Designing a minibinder against a DUF4174 domain-containing protein from Salipiger sp.

The site on this Salipiger DUF4174 domain-containing protein posed a problem of mixed chemistry: a largely helical surface with exposed leucines lying among arginines and glutamates. A binder had to cover the nonpolar side chains while accommodating the charges beside them. All structures and binding effects described here were predicted by computation, and none was measured experimentally.

Target sequence: MFTALGSVSKVRLALLAGAGTIAATMIAAKPVEDIFRPAPSNLSDLAGLRWKHRVLLIFAPSGTDGRYLRQLALLELTEPGLKARDMLILSDLAGRGVSALRDRFAPDGFRVVLLGKDGLVKLDRSGLVRPADLFGLIDGMPMRRREMREAGEQVPPPASGATPRP

Starting binder, 66 residues: MSKEEEIKELAERLEKASKIVVDSNLGRILSEISKMLKKKEYEEHEEDLDMLNDELSAFVKKMKAQ

Structure prediction before any mutation:
């Protein structure tokens, strides 16, 4: 159902001169900024995201599951915060054939897992995750604090003895 | 206000918001959730609905400030 979130969103082609019908398609050169995607079926593709993205895996029994829809709404309503933290939101809906992610995580219904940029689990729960709590968790990580400093954002003081970690 | 009245009010807010963000996955998601709440097809996890209500309010405030 939400296999290509944002796929029909705004599409911008450099077609200022010929925007008419072409724009319709567009339309949508799927920009890199579309962070809501189907989860990959294998661990190798998931591992390829390390050091580039923080990953939120959402496992659900179907695309019409109530908790799934509510979790997506919470995340979509706060999308700028997700983008600021280099996040991808990857949905793994049951019944899609072979999924190494389901073998590894063994979800029983709805489940949310946060992977840091190092690919390690930072959060794992069966209920909805409030975006403010998600952002607070991420903003406490050493790599995230460095990212905020380098971007000119406000950062909390470094913790005593902090060393560079993901 | 009773819990049923709160849920109905949230469903109406979701429906209104879905019409503001037309042509988006967010709009479609908000509309679907509103329909589920009106049909009483929801779980009794009040914290989950409160989360959504709070984030919707924050989103609407940001839209009005633009």
């Amino acid at each position: 159902m939400f296999t290509a979130l944002g796929s029909v969103s705004k599409v911008r082609l450099a077609l200022l001169a010929g925007a008419g019908t072409i724009a319709a398609t567009m339309i949508a050169a799927k920009p890199v900024e579309d962070i809501f995607r189907p989860a990959p079926s294998n661990l190798s593709d998931l591992a390829g995201l390390r050091w580039k993205h923080r990953v939120l895996l959402i496992f659900a029994p179907s695309g019409t599951d109530g908790r799934y829809l509510r979790q997506l709404a919470l995340l979509e309503l706060t999308e700028p915060g997700l983008k600021a933290r280099d996040m991808l939101i990857l949905s793994d809906l049951a019944g899609r054939g072979v999924s190494a992610l389901r073998d590894r995580f063994a979800p029983d219904g709805f489940r949310v897992v946060l992977l840091g940029k190092d690919g390690l689990v930072k959060l794992d729960r069966s209920g909805l995750v409030r975006p403010a709590d998600l952002f607070g968790l991420i903003d406490g990580m050493p790599m995230r604090r460095r990212e905020m400093r380098e971007a000119g954002e406000q950062v909390p003081p470094p913790a005593s003895g902090a060393t560079p970690r993901p | 206000m009773s819990k049923e009245e709160e849920i109905k009010e949230l469903a109406e807010r979701l429906e209104k918001a879905s019409k503001i963000v037309v042509d988006s996955n967010l709009g479609r998601i908000l509309s679907e959730i509103s329909k589920m709440l009106k049909k009483k097809e929801y779980e009794e996890h009040e914290e989950d609905l409160d989360m959504l209500n709070d984030e919707l309010s924050a989103f609407v405030k940001k839209m009005k400030a633009q």

The binder faced the target with its second and third helices and the loop between them. Each variant was made from, and compared with, the best design up to that point, called the parent sequence.

Variant 1. Glutamine was put in place of Met36, a second-helix residue that lay against target Gly66 and Leu69. The predicted effect was stronger binding, and the mutation entered the parent sequence. Gln36 hydrogen-bonded to the backbone of target Thr64, while binder Ile29 picked up contact with Leu69. Glutamine has nearly the reach of methionine but ends in an amide, which probably suited the exposed backbone of this target loop.

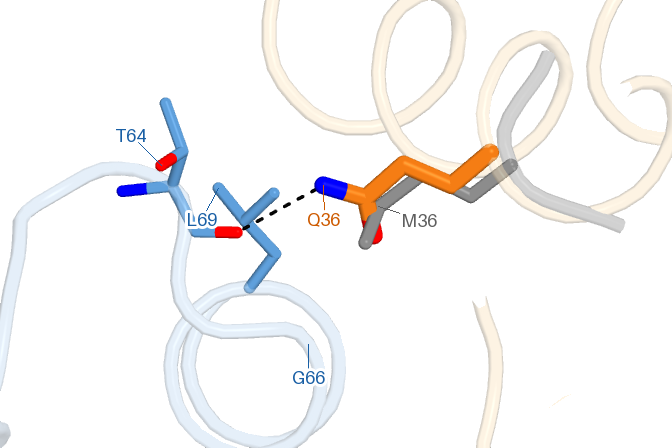
Glutamine (new side chain, orange) in place of Met36 (old side chain, gray), with target Thr64, Gly66 and Leu69 in blue. Only one of the repeated predictions is pictured each time, with dashes for its possible hydrogen bonds; a bond that most other predictions lack is treated as absent in the text.

Variant 2. Glutamate went in place of Asp48, which paired with target Arg70 and touched Leu128 from the third helix. The model predicted essentially unaltered binding, so Asp48 stayed. Glu48 still touched Leu128 but formed its salt bridge with target Arg67. Exchanging one arginine partner for another apparently gained little.

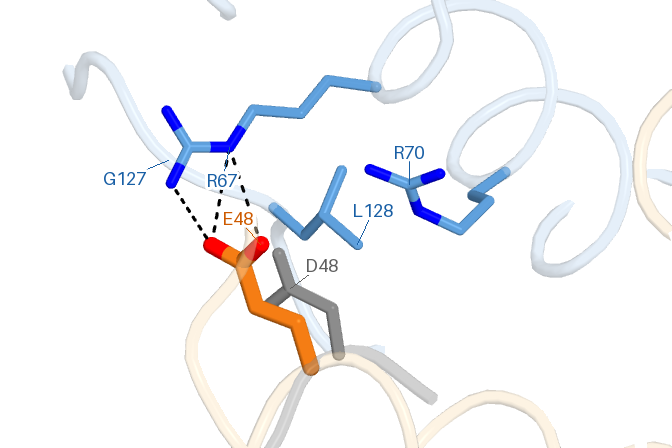
Glutamate in place of Asp48, near target Arg67, Arg70 and Leu128.

Variant 3. This variant had phenylalanine in place of Leu26, asparagine in place of Glu32, isoleucine in place of Gln36 and methionine in place of Phe59. On the target, Leu26 had touched Glu76 and Leu77, Glu32 Leu69, Gln36 the Thr64 backbone, and Phe59 Leu77. Predicted association was strongly disfavored relative to the parent, which was kept. No reliable placement emerged. Isoleucine could not supply glutamine's hydrogen bond, but no single mutation could be blamed.

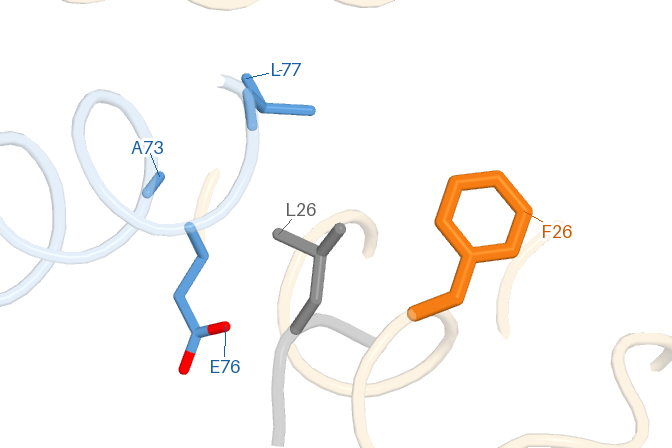
Phenylalanine in place of Leu26, overlaid on the parent complex beside target Ala73, Glu76 and Leu77.

Variant 4. Leucine was tried in place of His45, a loop residue that rested on target Arg67 and hydrogen-bonded to it. The expected effect was much weaker binding, and His45 was retained. The model could not settle on a bound arrangement. Leucine's side chain cannot hydrogen-bond, which may have made it a poor neighbor for the arginine.

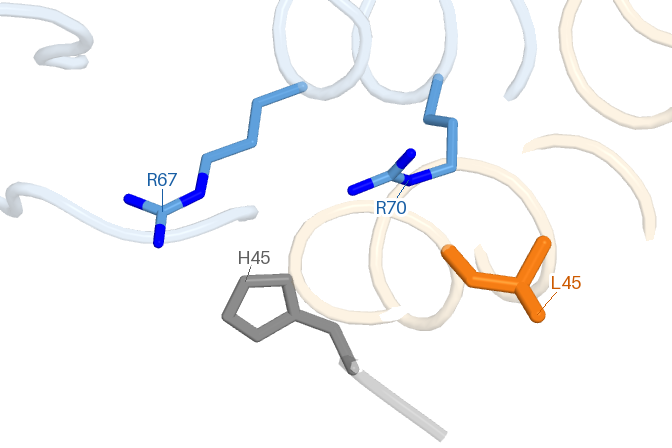
Leucine in place of His45, overlaid on the parent complex near target Arg67 and Arg70.

Variant 5. Glutamate took the place of Leu52, which met target Leu74 from the third helix. The prediction showed severely impaired binding, and the mutation was dropped. Glu52 formed a salt bridge with target Arg70, but the binder shifted and its Glu43 lost a salt bridge to Arg67. The new ion pair probably could not repay the cost of bringing charge into a nonpolar contact.

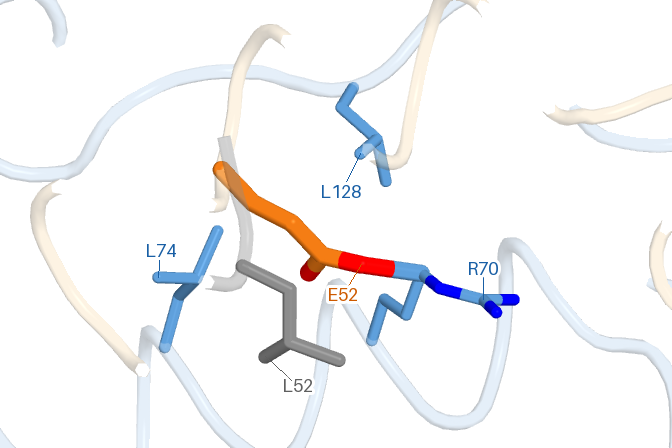
Glutamate in place of Leu52, with the parent overlaid on the variant complex near target Arg70, Leu74 and Leu128.

Variant 6. Tryptophan was put in place of Glu32, a second-helix residue lying against target Leu69. For this binder, computed association was heavily disfavored, and the parent stood. No dependable complex was obtained, so contacts offered no explanation. The indole may have been too bulky, or the lost negative charge may have mattered near the target's arginines.

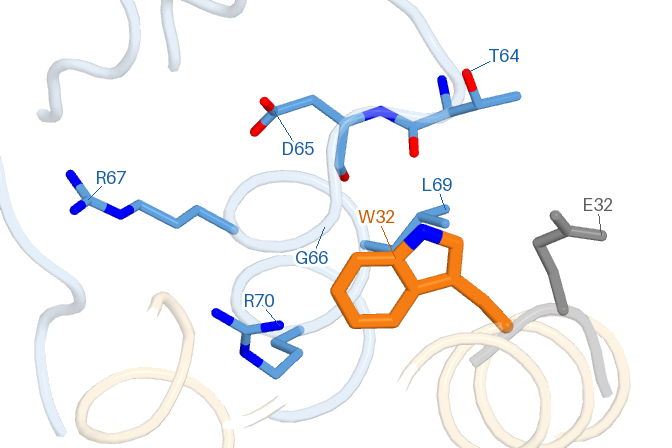
Tryptophan in place of Glu32, overlaid on the parent complex near target Gly66, Arg67, Leu69 and Arg70.

Variant 7. Leucine went in place of Glu55, which touched target Leu74 from the third helix. The predicted effect was weaker binding, so the mutation was not kept. Leu55 lay against target Leu77 and Thr78 instead, and the binder moved on the surface. Added hydrophobicity alone seemed insufficient here, perhaps because it came at the expense of the Leu74 contact.

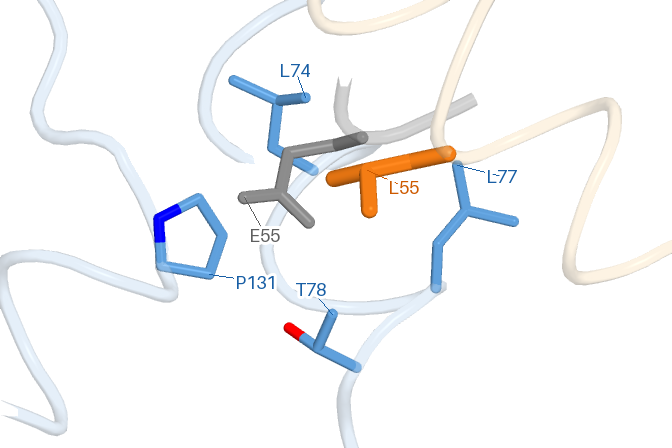
Leucine in place of Glu55, among target Leu74, Leu77, Thr78 and Pro131.

Variant 8. Leucine was tried in place of Gln36, the hydrogen-bond partner of the target's Thr64 backbone. The model predicted greatly impaired binding, and Gln36 remained. The binder adopted a different orientation, with Leu36 against target Arg70. Since nonpolar methionine had been tolerated, leucine's shorter, branched shape probably mattered along with the lost hydrogen bond.

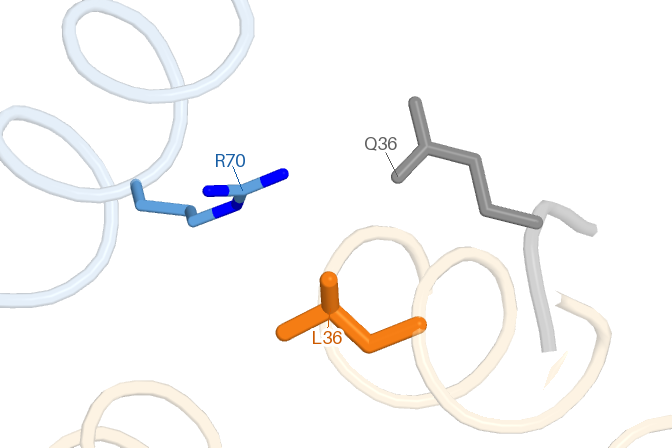
Leucine in place of Gln36, with the parent overlaid on the variant complex beside target Arg70.

Variant 9. Leucine took the place of Ile33, which sat against target Leu69 and Arg70 from the second helix. Predicted association was disfavored relative to the parent, and isoleucine was kept. Leu33 touched the same residues, and binder Glu55 gained contact with target Leu77. The contacts did not explain the decline, although isoleucine's branching may have fitted more closely.

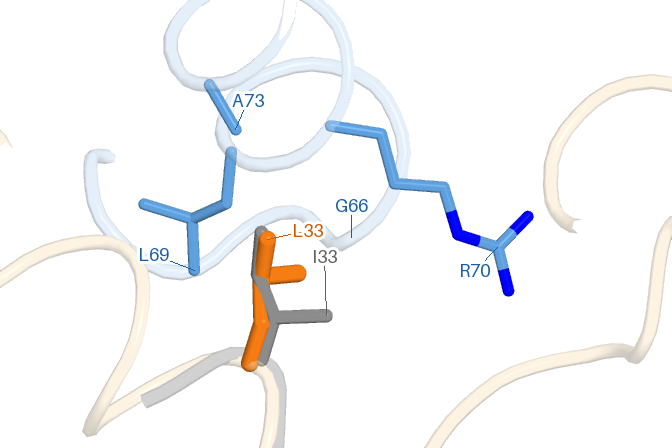
Leucine in place of Ile33, near target Gly66, Leu69, Arg70 and Ala73.

Variant 10. Tyrosine was put in place of Glu55, whose contact was with target Leu74. The expected effect was stronger binding, and Tyr55 joined the parent sequence. It kept the Leu74 contact, extended over target Thr78, Arg130 and Pro131, and hydrogen-bonded to the backbone of Ala132. A broad ring with a polar tip plausibly spanned this area as leucine could not. That apparently outweighed the loss of binder Glu43's salt bridge to Arg67 and of Leu52's contact with Leu74.

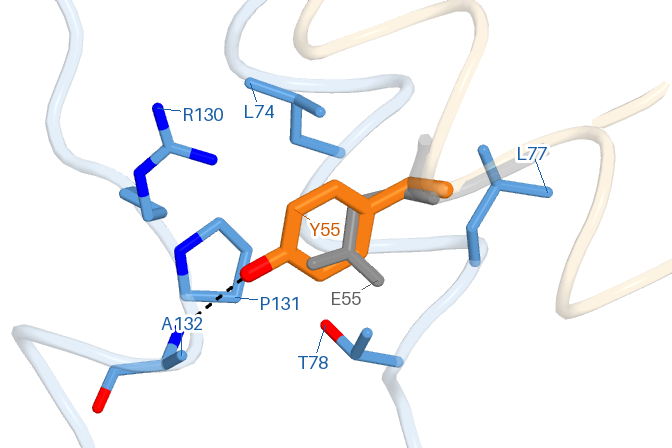
Tyrosine in place of Glu55, among target Leu74, Thr78, Arg130, Pro131 and Ala132.

Variant 11. Tyrosine went in place of Leu30, a second-helix residue that only grazed target Ala73. The prediction showed severely impaired binding, and Leu30 stayed. Tyr30 reached target Leu77, but the binder shifted. Binder Leu52 regained target Leu74, while Tyr55 lost Arg130. There was probably too little room for a ring without displacing the helices.

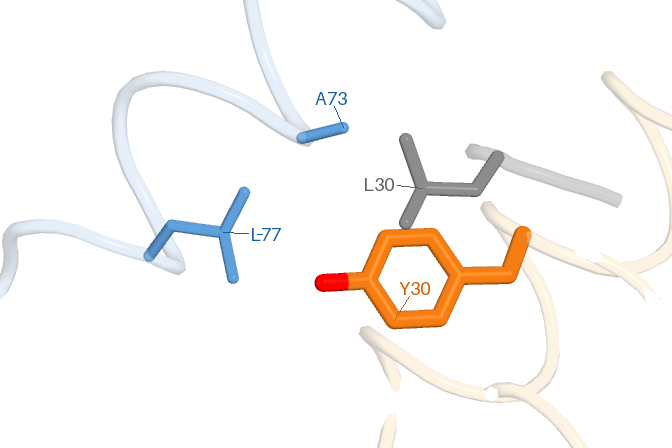
Tyrosine in place of Leu30, beside target Ala73 and Leu77.

Variant 12. This variant carried phenylalanine in place of Leu26, serine in place of Glu32, lysine in place of Tyr55 and leucine in place of Phe59. On the target, the old residues had covered Glu76 and Leu77 (Leu26), Leu69 (Glu32), the area from Leu74 to Ala132 (Tyr55), and Leu77 (Phe59). Computed association was strongly disfavored, leaving the parent unchanged. The binder's position was uncertain. Losing the tyrosine's contacts could have contributed, but the effects were inseparable.

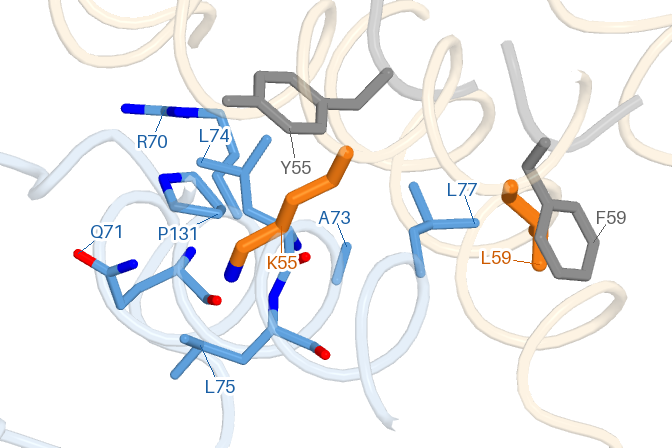
Lysine in place of Tyr55 and leucine in place of Phe59, overlaid on the parent complex near target Leu74, Leu77 and Pro131.

Variant 13. Alanine was put in place of Ser24, threonine in place of both Ile29 and Leu52, and lysine in place of Leu56. Ser24 had no lasting target contact, and Ile29 lay against target Leu69, Leu72 and Ala73. Leu52 brushed target Arg70, Ala73, Leu74 and Leu77, and Leu56 brushed Leu77. The predicted effect was much weaker binding, and the set was discarded. No trustworthy arrangement was found, possibly because the nonpolar face had become too polar overall.

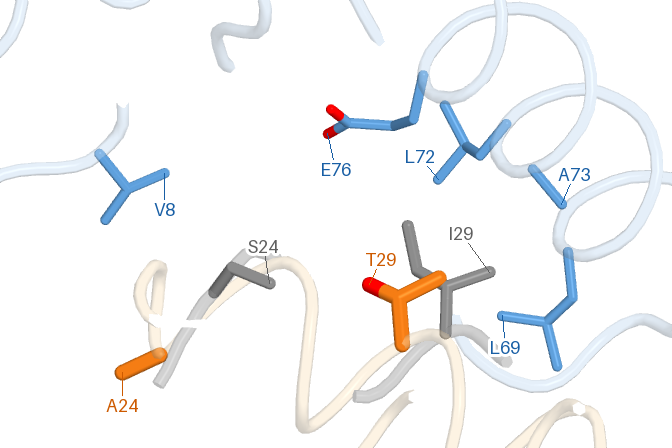
Threonine in place of Ile29 and alanine in place of Ser24, overlaid on the parent complex near target Leu69, Leu72, Ala73 and Glu76.

Variant 14. Valine was tried in place of Phe59, which covered target Leu77 from the third helix. The model predicted impaired binding, so Phe59 was retained. Val59 still touched Leu77, and binder Leu52 regained target Leu74, but the smaller side chain presumably buried less surface.

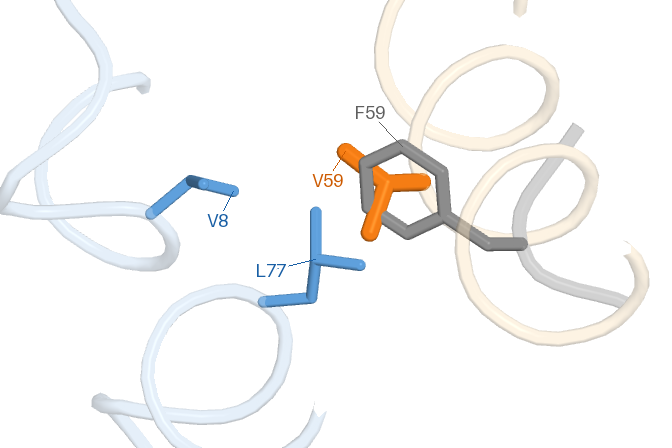
Valine in place of Phe59, with target Val8 and Leu77.

Variant 15. This variant had asparagine in place of Asp23, proline in place of Ser24, glycine in place of Glu44 and phenylalanine in place of Leu56. The first three had made no persistent target contact, and Leu56 only skimmed target Leu77. Predicted association was favored over the parent, and all four mutations were carried forward. Asn23 hydrogen-bonded to target Glu76 and Phe56 settled against Leu77, while Pro24 and Gly44 made no lasting contact. Removing a negative charge near Glu76, covering Leu77 more fully and proline's stiffening of the start of the second helix could each have helped, but none was tested alone.

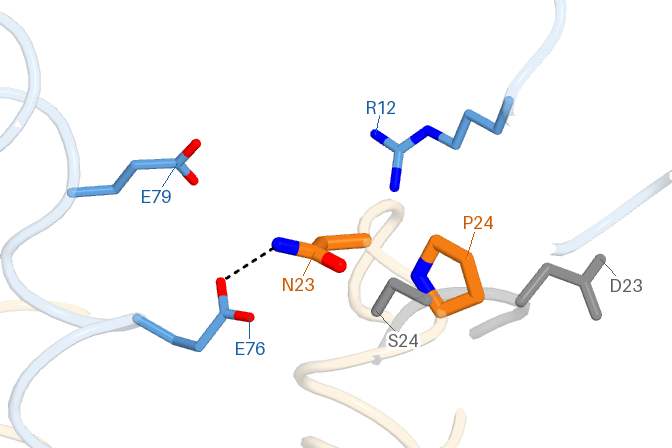
Asparagine in place of Asp23 and proline in place of Ser24, with the parent overlaid on the variant complex near target Arg12, Glu76 and Glu79.

Variant 16. Leucine went in place of Phe59, which still rested on target Leu77. The expected effect was weaker binding, and the mutation was dropped. Leu59 made no sustained target contact. Gains elsewhere, including binder Leu26 against target Ala73 and a hydrogen bond from the binder's Glu41 backbone to Arg70, did not compensate. As with valine, a smaller aliphatic group seemed unable to replace the ring.

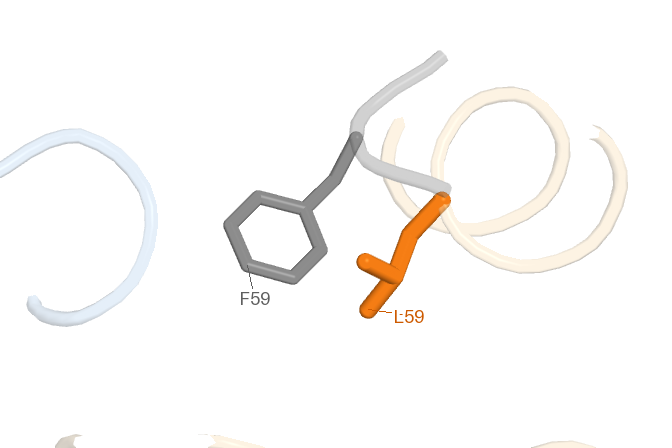
Close-up of leucine in place of Phe59, with the parent overlaid on the variant.

Variant 17. Glutamate was put in place of Leu26, arginine in place of Glu32, phenylalanine in place of Leu52 and tyrosine in place of Phe59. On the target, Leu26 had met Glu76 and Leu77, Glu32 Leu69, and Phe59 Leu77, while Leu52 lightly touched Arg70, Ala73, Leu74 and Leu77. The prediction showed greatly impaired binding, and the parent was kept. The model gave no reliable complex. Repulsion of Glu26 by target Glu76, or of Arg32 by the target's arginines, was plausible but not isolated.

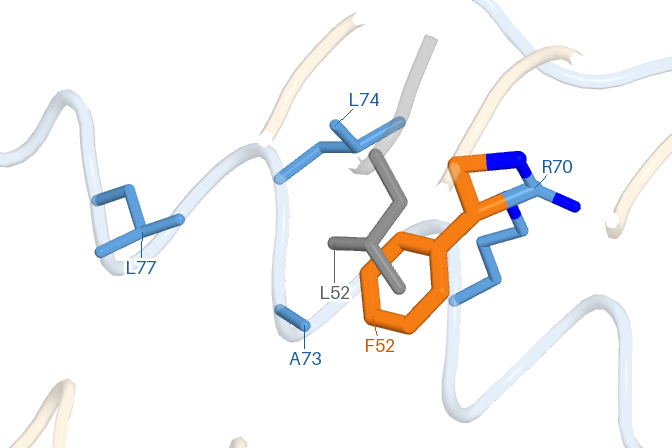
Phenylalanine in place of Leu52, overlaid on the parent complex among target Arg70, Ala73, Leu74 and Leu77.

Variant 18. Arginine took the place of Leu26, the second-helix residue lying against target Glu76 and Leu77. Computed association was disfavored relative to the parent, so Leu26 remained. Arg26 formed salt bridges with target Glu76 and Glu79 but left Leu77. Binder Asn23 lost its hydrogen bond to Glu76, and Ile29 lost target Ala73. Exposed ion pairs, even with added packing elsewhere, were probably worth less than the contacts they displaced.

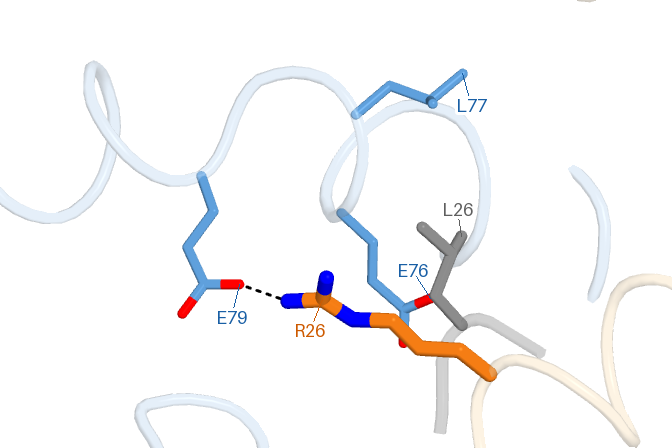
Arginine in place of Leu26, beside target Glu76, Leu77 and Glu79.

Variant 19. Threonine was tried in place of Ile29, which touched target Leu69, Leu72 and Ala73. The predicted effect was neither stronger nor weaker binding, and Ile29 stayed. Thr29 preserved those contacts and hydrogen-bonded to target Glu76, while binder Asn23 switched to Glu79 and Asn25 bonded to target Asp34. The polar gains may have offset a smaller nonpolar surface. This suggested that Thr29 alone had not caused the decline in variant 13.

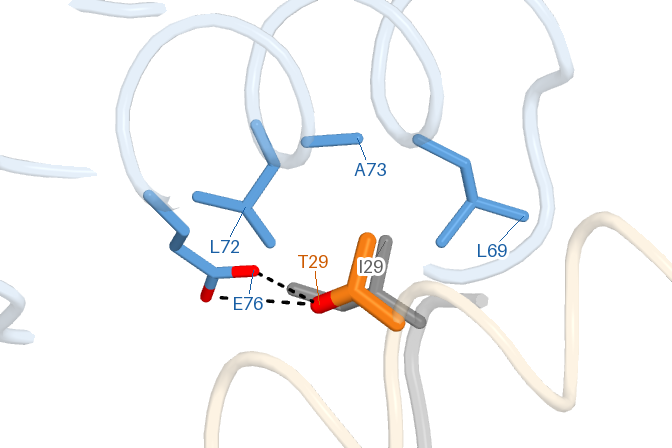
Threonine in place of Ile29, among target Leu69, Leu72, Ala73 and Glu76.

The best design overall was variant 15, which carried Asn23, Pro24, Gln36, Gly44, Tyr55 and Phe56. It was predicted to bind far better than the starting design, and its interface was modelled with confidence.

Final binder: MSKEEEIKELAERLEKASKIVVNPNLGRILSEISKQLKKKEYEGHEEDLDMLNDYFSAFVKKMKAQ

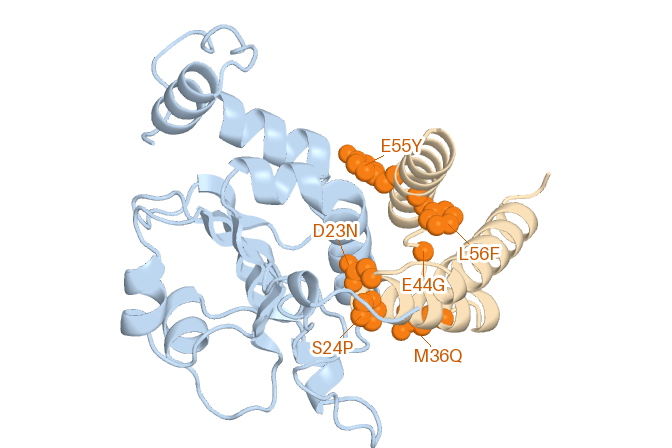
The final complex, with the target in pale blue, the binder in pale orange and the side chains that differ from the start as orange spheres.

The predictions favored a binder that covered the target's leucines with well-fitted nonpolar side chains. Binder Leu26, Phe56 and Phe59 gathered around target Leu77, with the ring at 59 preferred to valine or leucine. Binder Ile29, Glu32 and Ile33 covered target Leu69; position 29 tolerated threonine, whereas 33 favored isoleucine over leucine. Binder Met51 and Tyr55 covered target Leu74 and Arg130, and either aspartate or glutamate served at 48 beside target Leu128.

Around this core, the predictions favored neutral side chains able to hydrogen-bond: Gln36 to the target's Thr64 backbone, Tyr55 to its Ala132 backbone and, less certainly, Asn23 to Glu76. They disfavored leucine at binder positions 36, 45 and 55, large rings at 30 and 32, and trading the leucines at 26 or 52 for charged residues, even when a salt bridge resulted.